# Side chains at the interface of an Rpo11 minibinder

The target is DNA-directed RNA polymerase subunit Rpo11, from Nitrososphaerota.

Target sequence: MNKMEIKIDKQDNRATLEITDEDLAIGYILRKELLENNEVVFAGAVKPHPLVNNFKVQVETKKKDAMAQIITSSNNAVQTSNEIFEKFSKSLKK

Starting minibinder sequence: SKEREELKAIIEEVKDYFEPDVELPENLTDDELIELLEEYSKLGRDAKAKFLKLAEAIGDGSANITNN

This is the structural model for those sequences.
């Protein structure tokens, strides 16, 4: 099964996602969506070892809801990606 | 024209979303603009699918979660 593998280490206001077998660009996009969220104090995306196919996204929130904010930001990324596709489709047809 | 400027604005917004550290050349041809739109459309479609899987994995508890 070639499924995105996710490990999450959470403590109170903080969570660290370790994502395996995915493009680091996904981490940067998630970071961008998290930073636009008023409940997020800090967001970072790192690739700790360039030869290992994993990366980490680190989040700190104002409340004990880092997981909820990760889900919200992921859904925001879905919406933004869809809006980009719609803008592109409209421009190509004209 | 006005349509070309709107297209460039869309490309810049999309570039900042996917590749914020990359600068676009200022003298892109119409063919180059179309190629960039096609590339970013593919990236957007791929990203949408990947984020749906991410949100579902976290939401339904299939991710490995450690509480400290």
């Amino acid at each position: 099964m070639n499924k995105m593998e996710i490990k999450i280490d959470k403590q109170d206001n903080r969570a660290t996602l370790e994502i395996t077998d995915e493009d680091l660009a996904i981490g940067y996009i998630l970071r961008k969506e998290l930073l636009e969220n008023n409940e997020v104090v800090f967001a970072g995306a790192v690739k700790p070892h360039p030869l290992v196919n994993n990366f980490k996204v680190q989040v700190e929130t104002k409340k004990k809801d880092a997981m909820a904010q990760i889900i919200t930001s992921s859904n925001n990324a879905v919406q933004t990606s869809n809006e980009i596709f719609e803008k592109f489709s409209k421009s190509l047809k004209k | 024209s006005k349509e070309r400027e709107e297209l460039k604005a869309i490309i810049e917004e999309v570039k900042d979303y996917f590749e914020p550290d990359v600068e676009l050349p200022e003298n892109l041809t119409d063919d180059e603009l179309i190629e960039l739109l096609e590339e970013y459309s593919k990236l957007g479609r791929d990203a949408k699918a990947k984020f749906l899987k991410l949100a579902e994995a976290i939401g339904d508890g299939s991710a490995n979660i450690t509480n400290n």

All structures and binding effects here are model predictions, and measurements might tell a different story.

## The second helix and its neighbors

What happens with Leu54Ile, which moves the branch point of a hydrophobic side chain in the binder's second helix? Predicted binding is about the same, so the starting sequence remains the working design. Both side chains rest against the target's Met4 and Ile6, and binder Ile65 adds a contact with target Met67. This greasy patch appears to accept either shape.

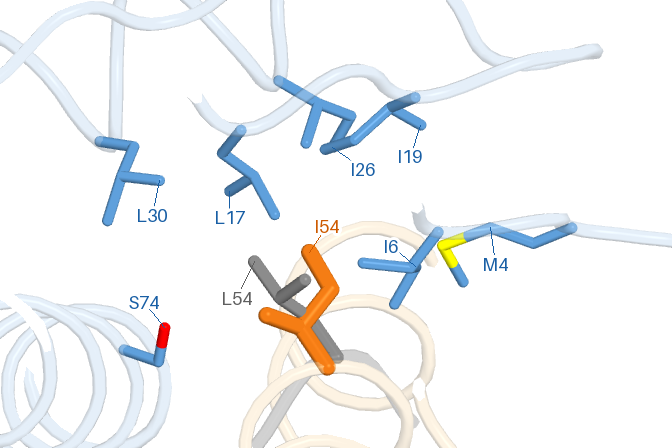
Leu54Ile, with the old side chain in gray, the new one in orange, and target residues including Met4 and Ile6 in blue. Only one of the repeated predictions is pictured each time, with dashes for its possible hydrogen bonds; the discussion ignores those that don't recur across predictions.

How does the same helix take Glu38Arg, Ser41Ile and Lys48Leu together? The calculation disfavors the set, and it is dropped. Beforehand, Glu38 has no lasting target contact, Ser41 grazes the target's Phe85 and Phe88, and Lys48 lies against target Val78 while hydrogen-bonding to Asn82. The variant cannot be placed reliably on the target, so no single replacement can be blamed.

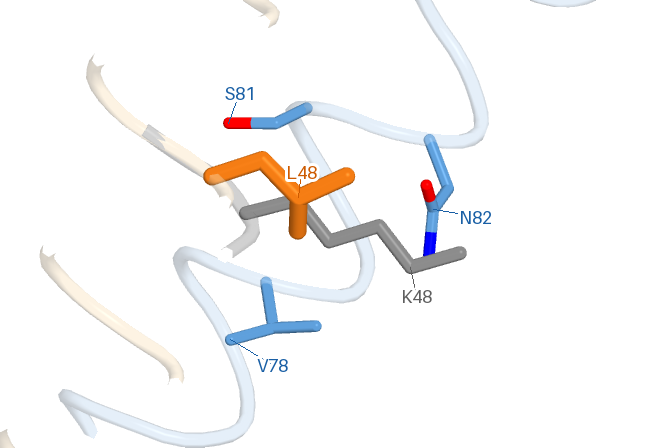
Lys48Leu beside the target's Val78, Ser81 and Asn82.

What if both helices and the strand get smaller side chains, through Ile10Val, Ile34Ala and Asn67Gly? Little change in binding is expected, and the working design stands. Binder position 10 shifts from target Lys87 to Phe88, position 34 loses a faint touch on target Leu92, and position 67 loosens its hold on target Lys10. Binder Asn68 loses its hydrogen bond to target Asp9, perhaps offset by one that binder Thr66 gains to the backbone of target Ile8.

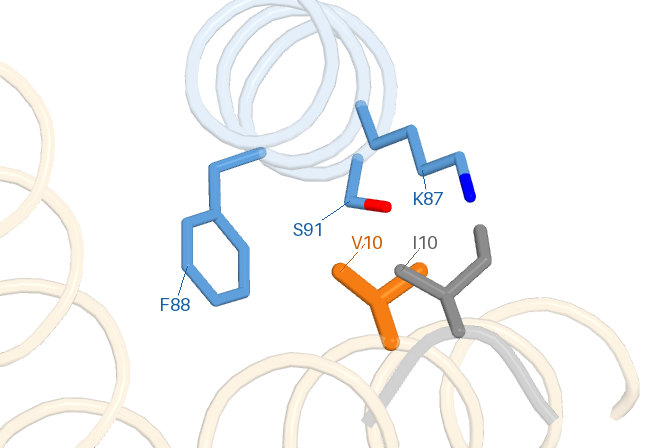
Ile10Val near the target's Lys87, Phe88 and Ser91.

And what does a positive charge do in the second helix, with Leu54Lys? It is predicted to impair binding, so leucine stays. No trustworthy bound structure emerges, but leucine's partners, target Met4 and Ile6, suggest a reason. They suit leucine and isoleucine alike, while offering a charged amine nothing in exchange for the water it must shed.

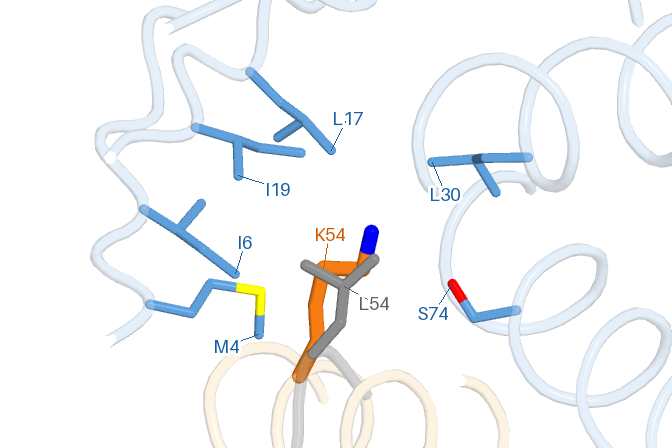
Leu54Lys among target residues including Met4, Ile6, Leu17 and Ile19.

Where do Asp16Gly in the first helix and Leu37Ile and Leu52Phe in the second leave the design? Computed binding is level with the working design, and none is kept. Gly16 gives up a marginal contact with target Lys32, while Ile37 retains target Phe88 and adds Leu92. Phe52, despite its size, engages target Val78 less than leucine does, and binder Lys48 also leaves that valine.

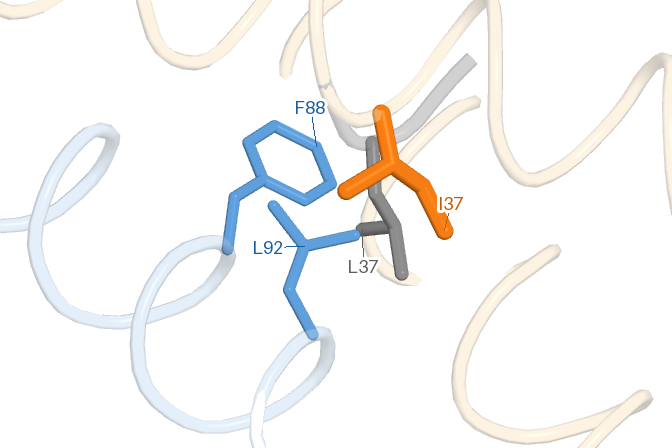
Leu37Ile next to the target's Phe88 and Leu92.

## The aromatic side chains and their surroundings

What follows from Tyr17Asn in the first helix, combined with Ser41Thr and Ala55Met in the second? The calculation has no real preference, and the working design is unchanged. Tyr17 spans the target's Ile29, Lys32, Glu33, Thr80 and Ile84, with a hydrogen bond to Glu33, whereas asparagine keeps only Lys32. Meanwhile Thr41 settles against target Phe85 and Phe88, and Met55 against target Ser74 and Asn75. These gains may mask a loss, but this round cannot separate them.

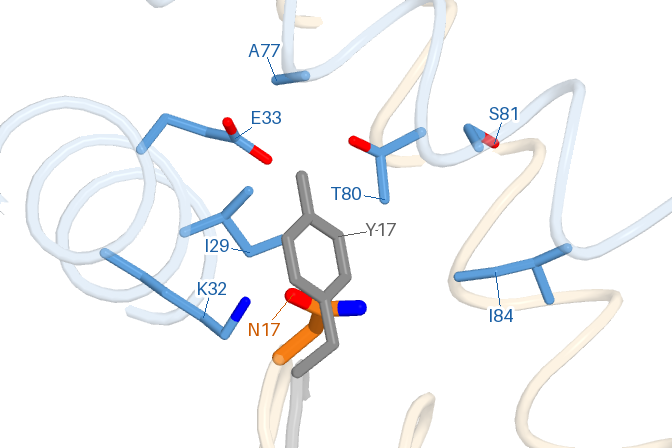
Tyr17Asn facing target residues including Ile29, Lys32, Glu33 and Ile84.

What about added aromatic rings, from Leu37Phe, Leu52Phe and, in the strand, Asn64Phe? They are expected neither to help nor to hurt, and are left behind. Phe37 reaches target Leu92 as well as Phe88, while Phe52 only skims target Val78. Phe64 keeps asparagine's contact with target Lys7 and its hydrogen bonds to Ile6 and Ile8. Those bonds join backbone to backbone, which probably explains why they survive a new side chain.

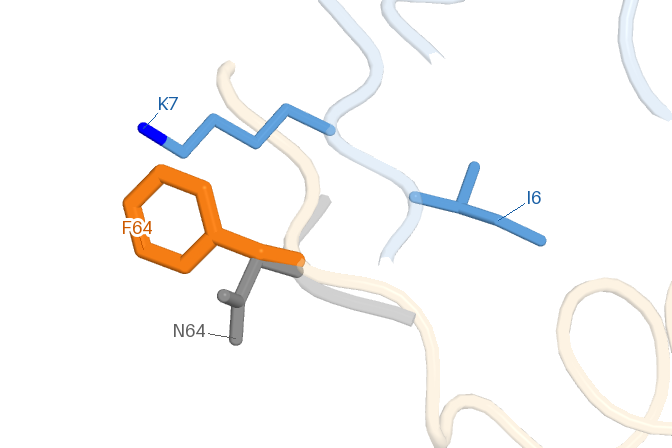
Asn64Phe alongside the target's Ile6 and Lys7.

How does the second helix respond when Phe51Leu removes a ring? Predicted binding hardly moves, and phenylalanine is retained. Leucine still meets the target's Ile26, Ile29 and Ala77 but no longer reaches Leu30 or Ser74. Nearby, binder Ala55 closes against target Ser74. A smaller hydrophobic side chain seems able to fill enough of this site.

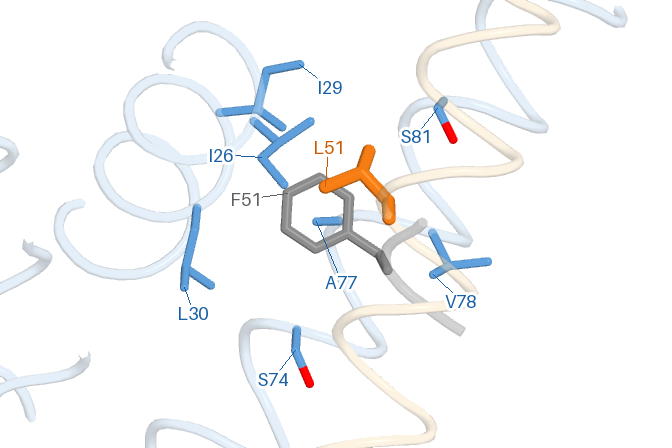
Phe51Leu amid target residues including Ile26, Ile29, Leu30 and Ala77.

What does Val14Ala do in the first helix? This variant is expected to be a stronger binder, and it becomes the working design. Valine touches target Ile84, whereas alanine touches Phe88, and binder Phe18 gains a contact with target Ser81. The smaller residue may let the helix seat more comfortably, and alanine is also a better helix former than valine.

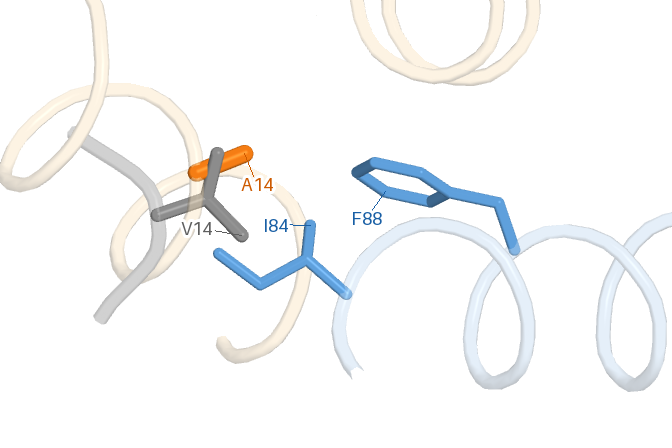
Val14Ala beside the target's Ile84 and Phe88.

With Ala14 in place, how does Tyr17Leu fare one turn along the helix? It is expected to hurt, and tyrosine stays. Leucine keeps the target's Ile29, Lys32 and Thr80 but loses Ile84 and the hydrogen bond to Glu33. Binder Phe18 also parts from target Ser81 and Ile84, although binder Pro20 picks up target Tyr28. Tyrosine's reach and hydroxyl probably matter, which would fit the idea that the other replacements compensate for asparagine in the earlier round.

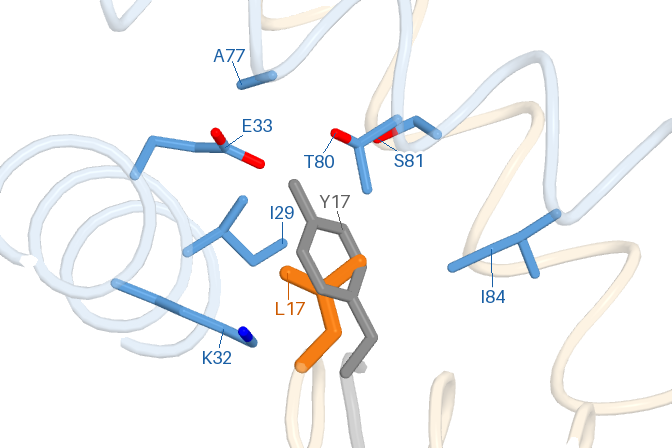
Tyr17Leu with target residues including Ile29, Glu33, Thr80 and Ile84.

Suppose both helices receive polar side chains, through Ala14Asn, Gly44His and Phe51Thr: what then? The calculation strongly disfavors this variant, which is discarded without a dependable bound structure. In the working design, Ala14 meets target Phe88, Gly44 lies close to target Ser81, and Phe51 nestles among target residues including Ile26, Ile29 and Leu30. Lost hydrophobic contact and crowding are both plausible causes, but their shares are unknown.

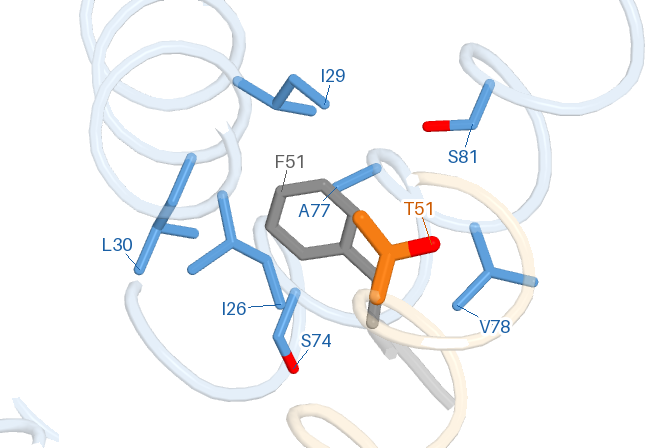
Phe51Thr with target residues including Ile26, Ile29, Leu30 and Val78.

What is the effect of Phe51Arg, Leu54Val and Ala55Glu, clustered in the second helix? A much weaker binder is expected, so the working design carries on. The variant's placement is too uncertain to read contacts from. Phe51 and Leu54 cover a largely nonpolar target surface that includes Met4, Ile6, Ile26 and Leu30, and Ala55 lies by target Ser74 and Asn75. Burying charges here is probably costly, and the shorter valine may contribute.

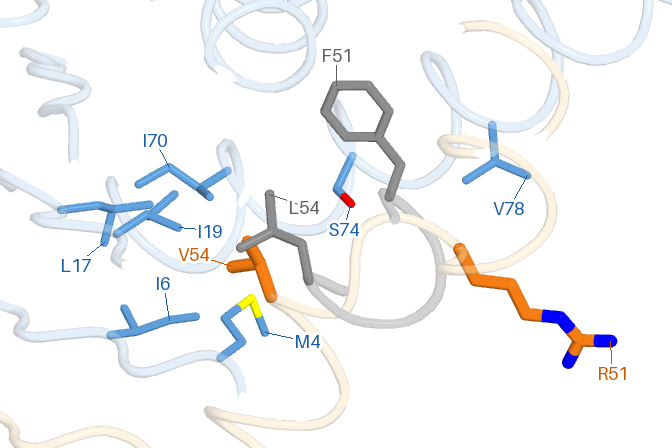
Leu54Val and Phe51Arg near target residues including Met4, Ile6, Ser74 and Val78.

## The strand and the helix flanks

Does Ile65Met, in the binder's strand, shift the balance? Binding is predicted to stay much as it is, and isoleucine remains. Methionine holds on to target Ile8 but lets go of Lys10, while binder Ile58 and Ala63 gain contacts with target Met67 and Ile8, respectively. Either hydrophobic side chain seems adequate beside the target's strand.

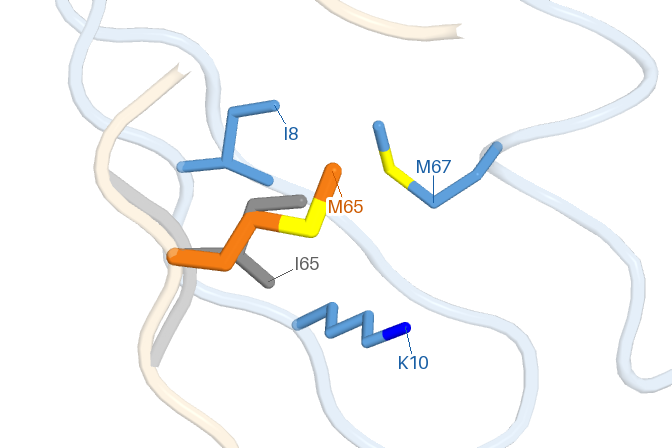
Ile65Met near the target's Ile8, Lys10 and Met67.

What comes of Ile34Tyr, Gly44Ala and Lys50Arg, spread along the second helix? Together they are predicted to improve binding greatly, and all three enter the working design. Where glycine only brushes target Ser81, Ala44 fits against Ile84 and Phe85 of the target. Arg50 preserves lysine's salt bridge to target Glu22 and its contact with Ile26, while Tyr34, like isoleucine, finds no consistent partner. Binder Phe51 and Leu52 lose target Leu30 and Val78, respectively. Filling a gap and steadying the helix with alanine is an attractive explanation, but the credit belongs to the set.

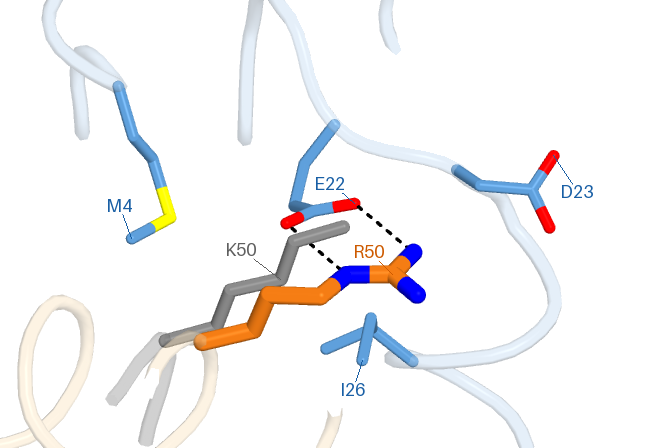
Lys50Arg beside the target's Met4, Glu22, Asp23 and Ile26.

How about Leu7Phe, near the beginning of the first helix? The calculation rates the two versions about equally, so leucine stays. The ring turns a glancing contact with target Ser91 into a fuller one, and binder Leu52 regains target Val78. A small polar serine presumably offers little reward for extra hydrophobic bulk.

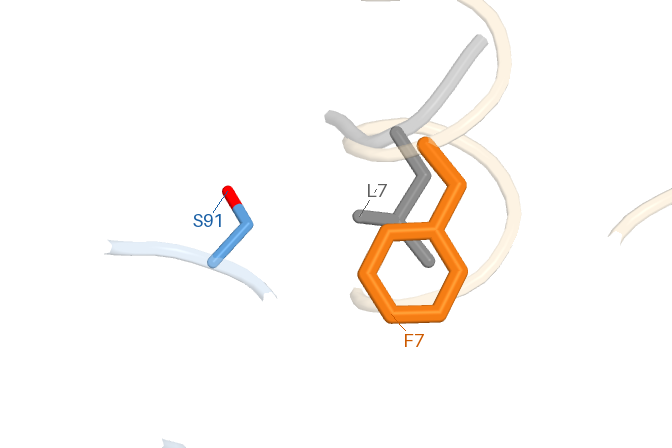
Leu7Phe next to the target's Ser91.

What happens when Leu52Lys puts a charge on the second helix? No appreciable change in binding is predicted, and the replacement is not adopted. Both side chains make only slight contact with target Val78. Unlike position 54, this binder position probably lies at the rim, where a charged tip can remain in water.

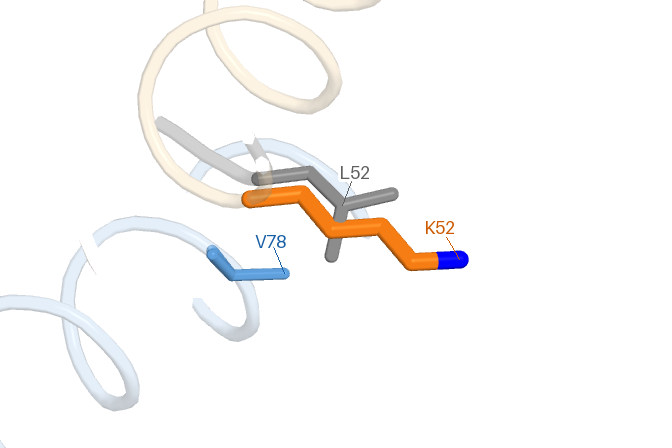
Leu52Lys near the target's Val78.

And one turn earlier, where Lys48Phe trades a charge for a ring? Expected binding is about the same, and lysine is kept. Phenylalanine cannot make lysine's hydrogen bond to target Asn82, but it lies across that residue and the target's Val78 and Ser81. The broader contact may make up for the missing bond.

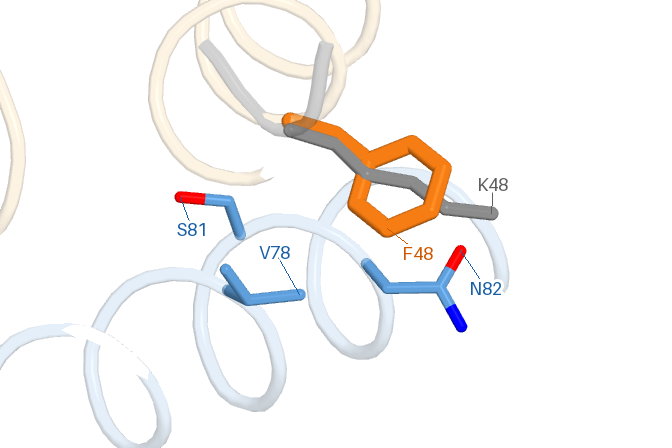
Lys48Phe with the target's Val78, Ser81 and Asn82.

## Along the target's C-terminal helix

How do Ala14Ile, Lys48Ser and Ala55Lys work out across the two binder helices? They are expected to hurt badly, and none is carried forward. Ile14 adds target Ile84 to Phe88, Ser48 keeps only the hydrogen bond to target Asn82, and Lys55 trades target Ser74 for Ile71 and a hydrogen bond to Asn75. These contacts alone do not explain so large a drop. Binder Glu13, Phe18 and Phe51 do lose target Ile84, Ser81 and Val78, respectively, though other contacts appear. Bulk at 14 or 55 may unseat the helices, and position 14 is suspect because alanine also outperforms valine there.

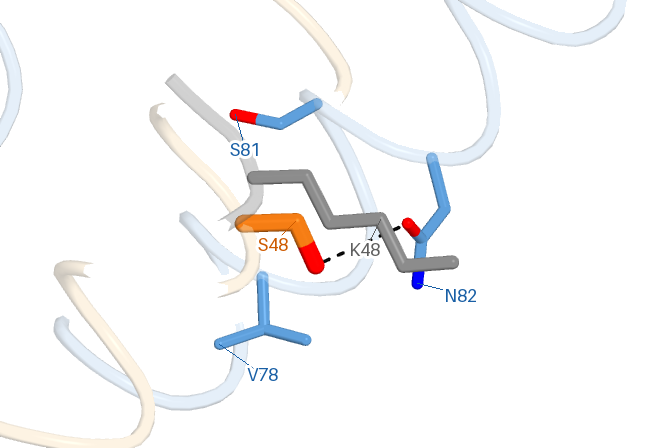
Lys48Ser facing the target's Val78, Ser81 and Asn82.

What does Leu37Lys bring to the early part of the second helix? It is favored by the calculation and joins the working design. Leucine rests against target Phe88 and Leu92, whereas lysine keeps Phe88 and hydrogen-bonds to the target's Ser91 and the backbone of Leu92. Binder Glu3, Leu7 and Tyr34 gain target Leu92, Phe88 and Lys93, respectively, while binder Glu13 sits less snugly against target Lys87. Lysine's hydrocarbon stem and polar tip seem to suit this site, offering bonds that leucine, isoleucine and phenylalanine cannot.

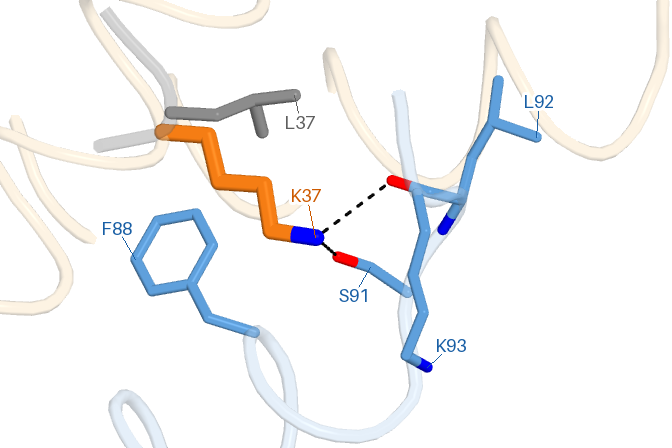
Leu37Lys among the target's Phe88, Ser91, Leu92 and Lys93.

## The whole interface

The best design overall carries Val14Ala, Ile34Tyr, Leu37Lys, Gly44Ala and Lys50Arg. It is expected to be a much stronger binder than the start, and its interface is modelled with confidence.

Final sequence: SKEREELKAIIEEAKDYFEPDVELPENLTDDELYELKEEYSKLARDAKARFLKLAEAIGDGSANITNN

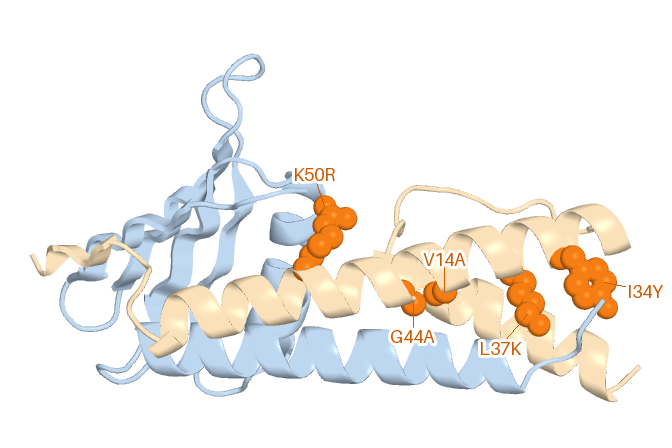
The final complex, with the target in pale blue, the binder in pale orange, and side chains that differ from the start as orange spheres.

What, then, does Rpo11 want from a binder? The predictions favor a hydrophobic center, with phenylalanine or leucine at binder position 51 against target Ile26, Ile29 and Ala77, and leucine or isoleucine at 54 against target Met4 and Ile6. They prefer tyrosine to leucine at 17, where it covers nonpolar surface and bonds to target Glu33. Beside the target's Ile84, Phe85 and Phe88, they favor alanine at binder position 14 and, on shared evidence only, at 44.

Around this center, lysine is favored at binder position 37 to meet the target's tail, and lysine or arginine at 50 pairs with target Glu22. Binder residues 64, 66 and 68 join the target's strand through backbone hydrogen bonds, while binder positions 7, 48, 52 and 65 allow some variety.

The clearest things to avoid, by these predictions, are lysine at binder position 54, leucine at 17 and valine at 14. Other bulky residues at 14, polar or charged ones at 51, and charges at 55 also look risky, though they appear only in combination with other replacements.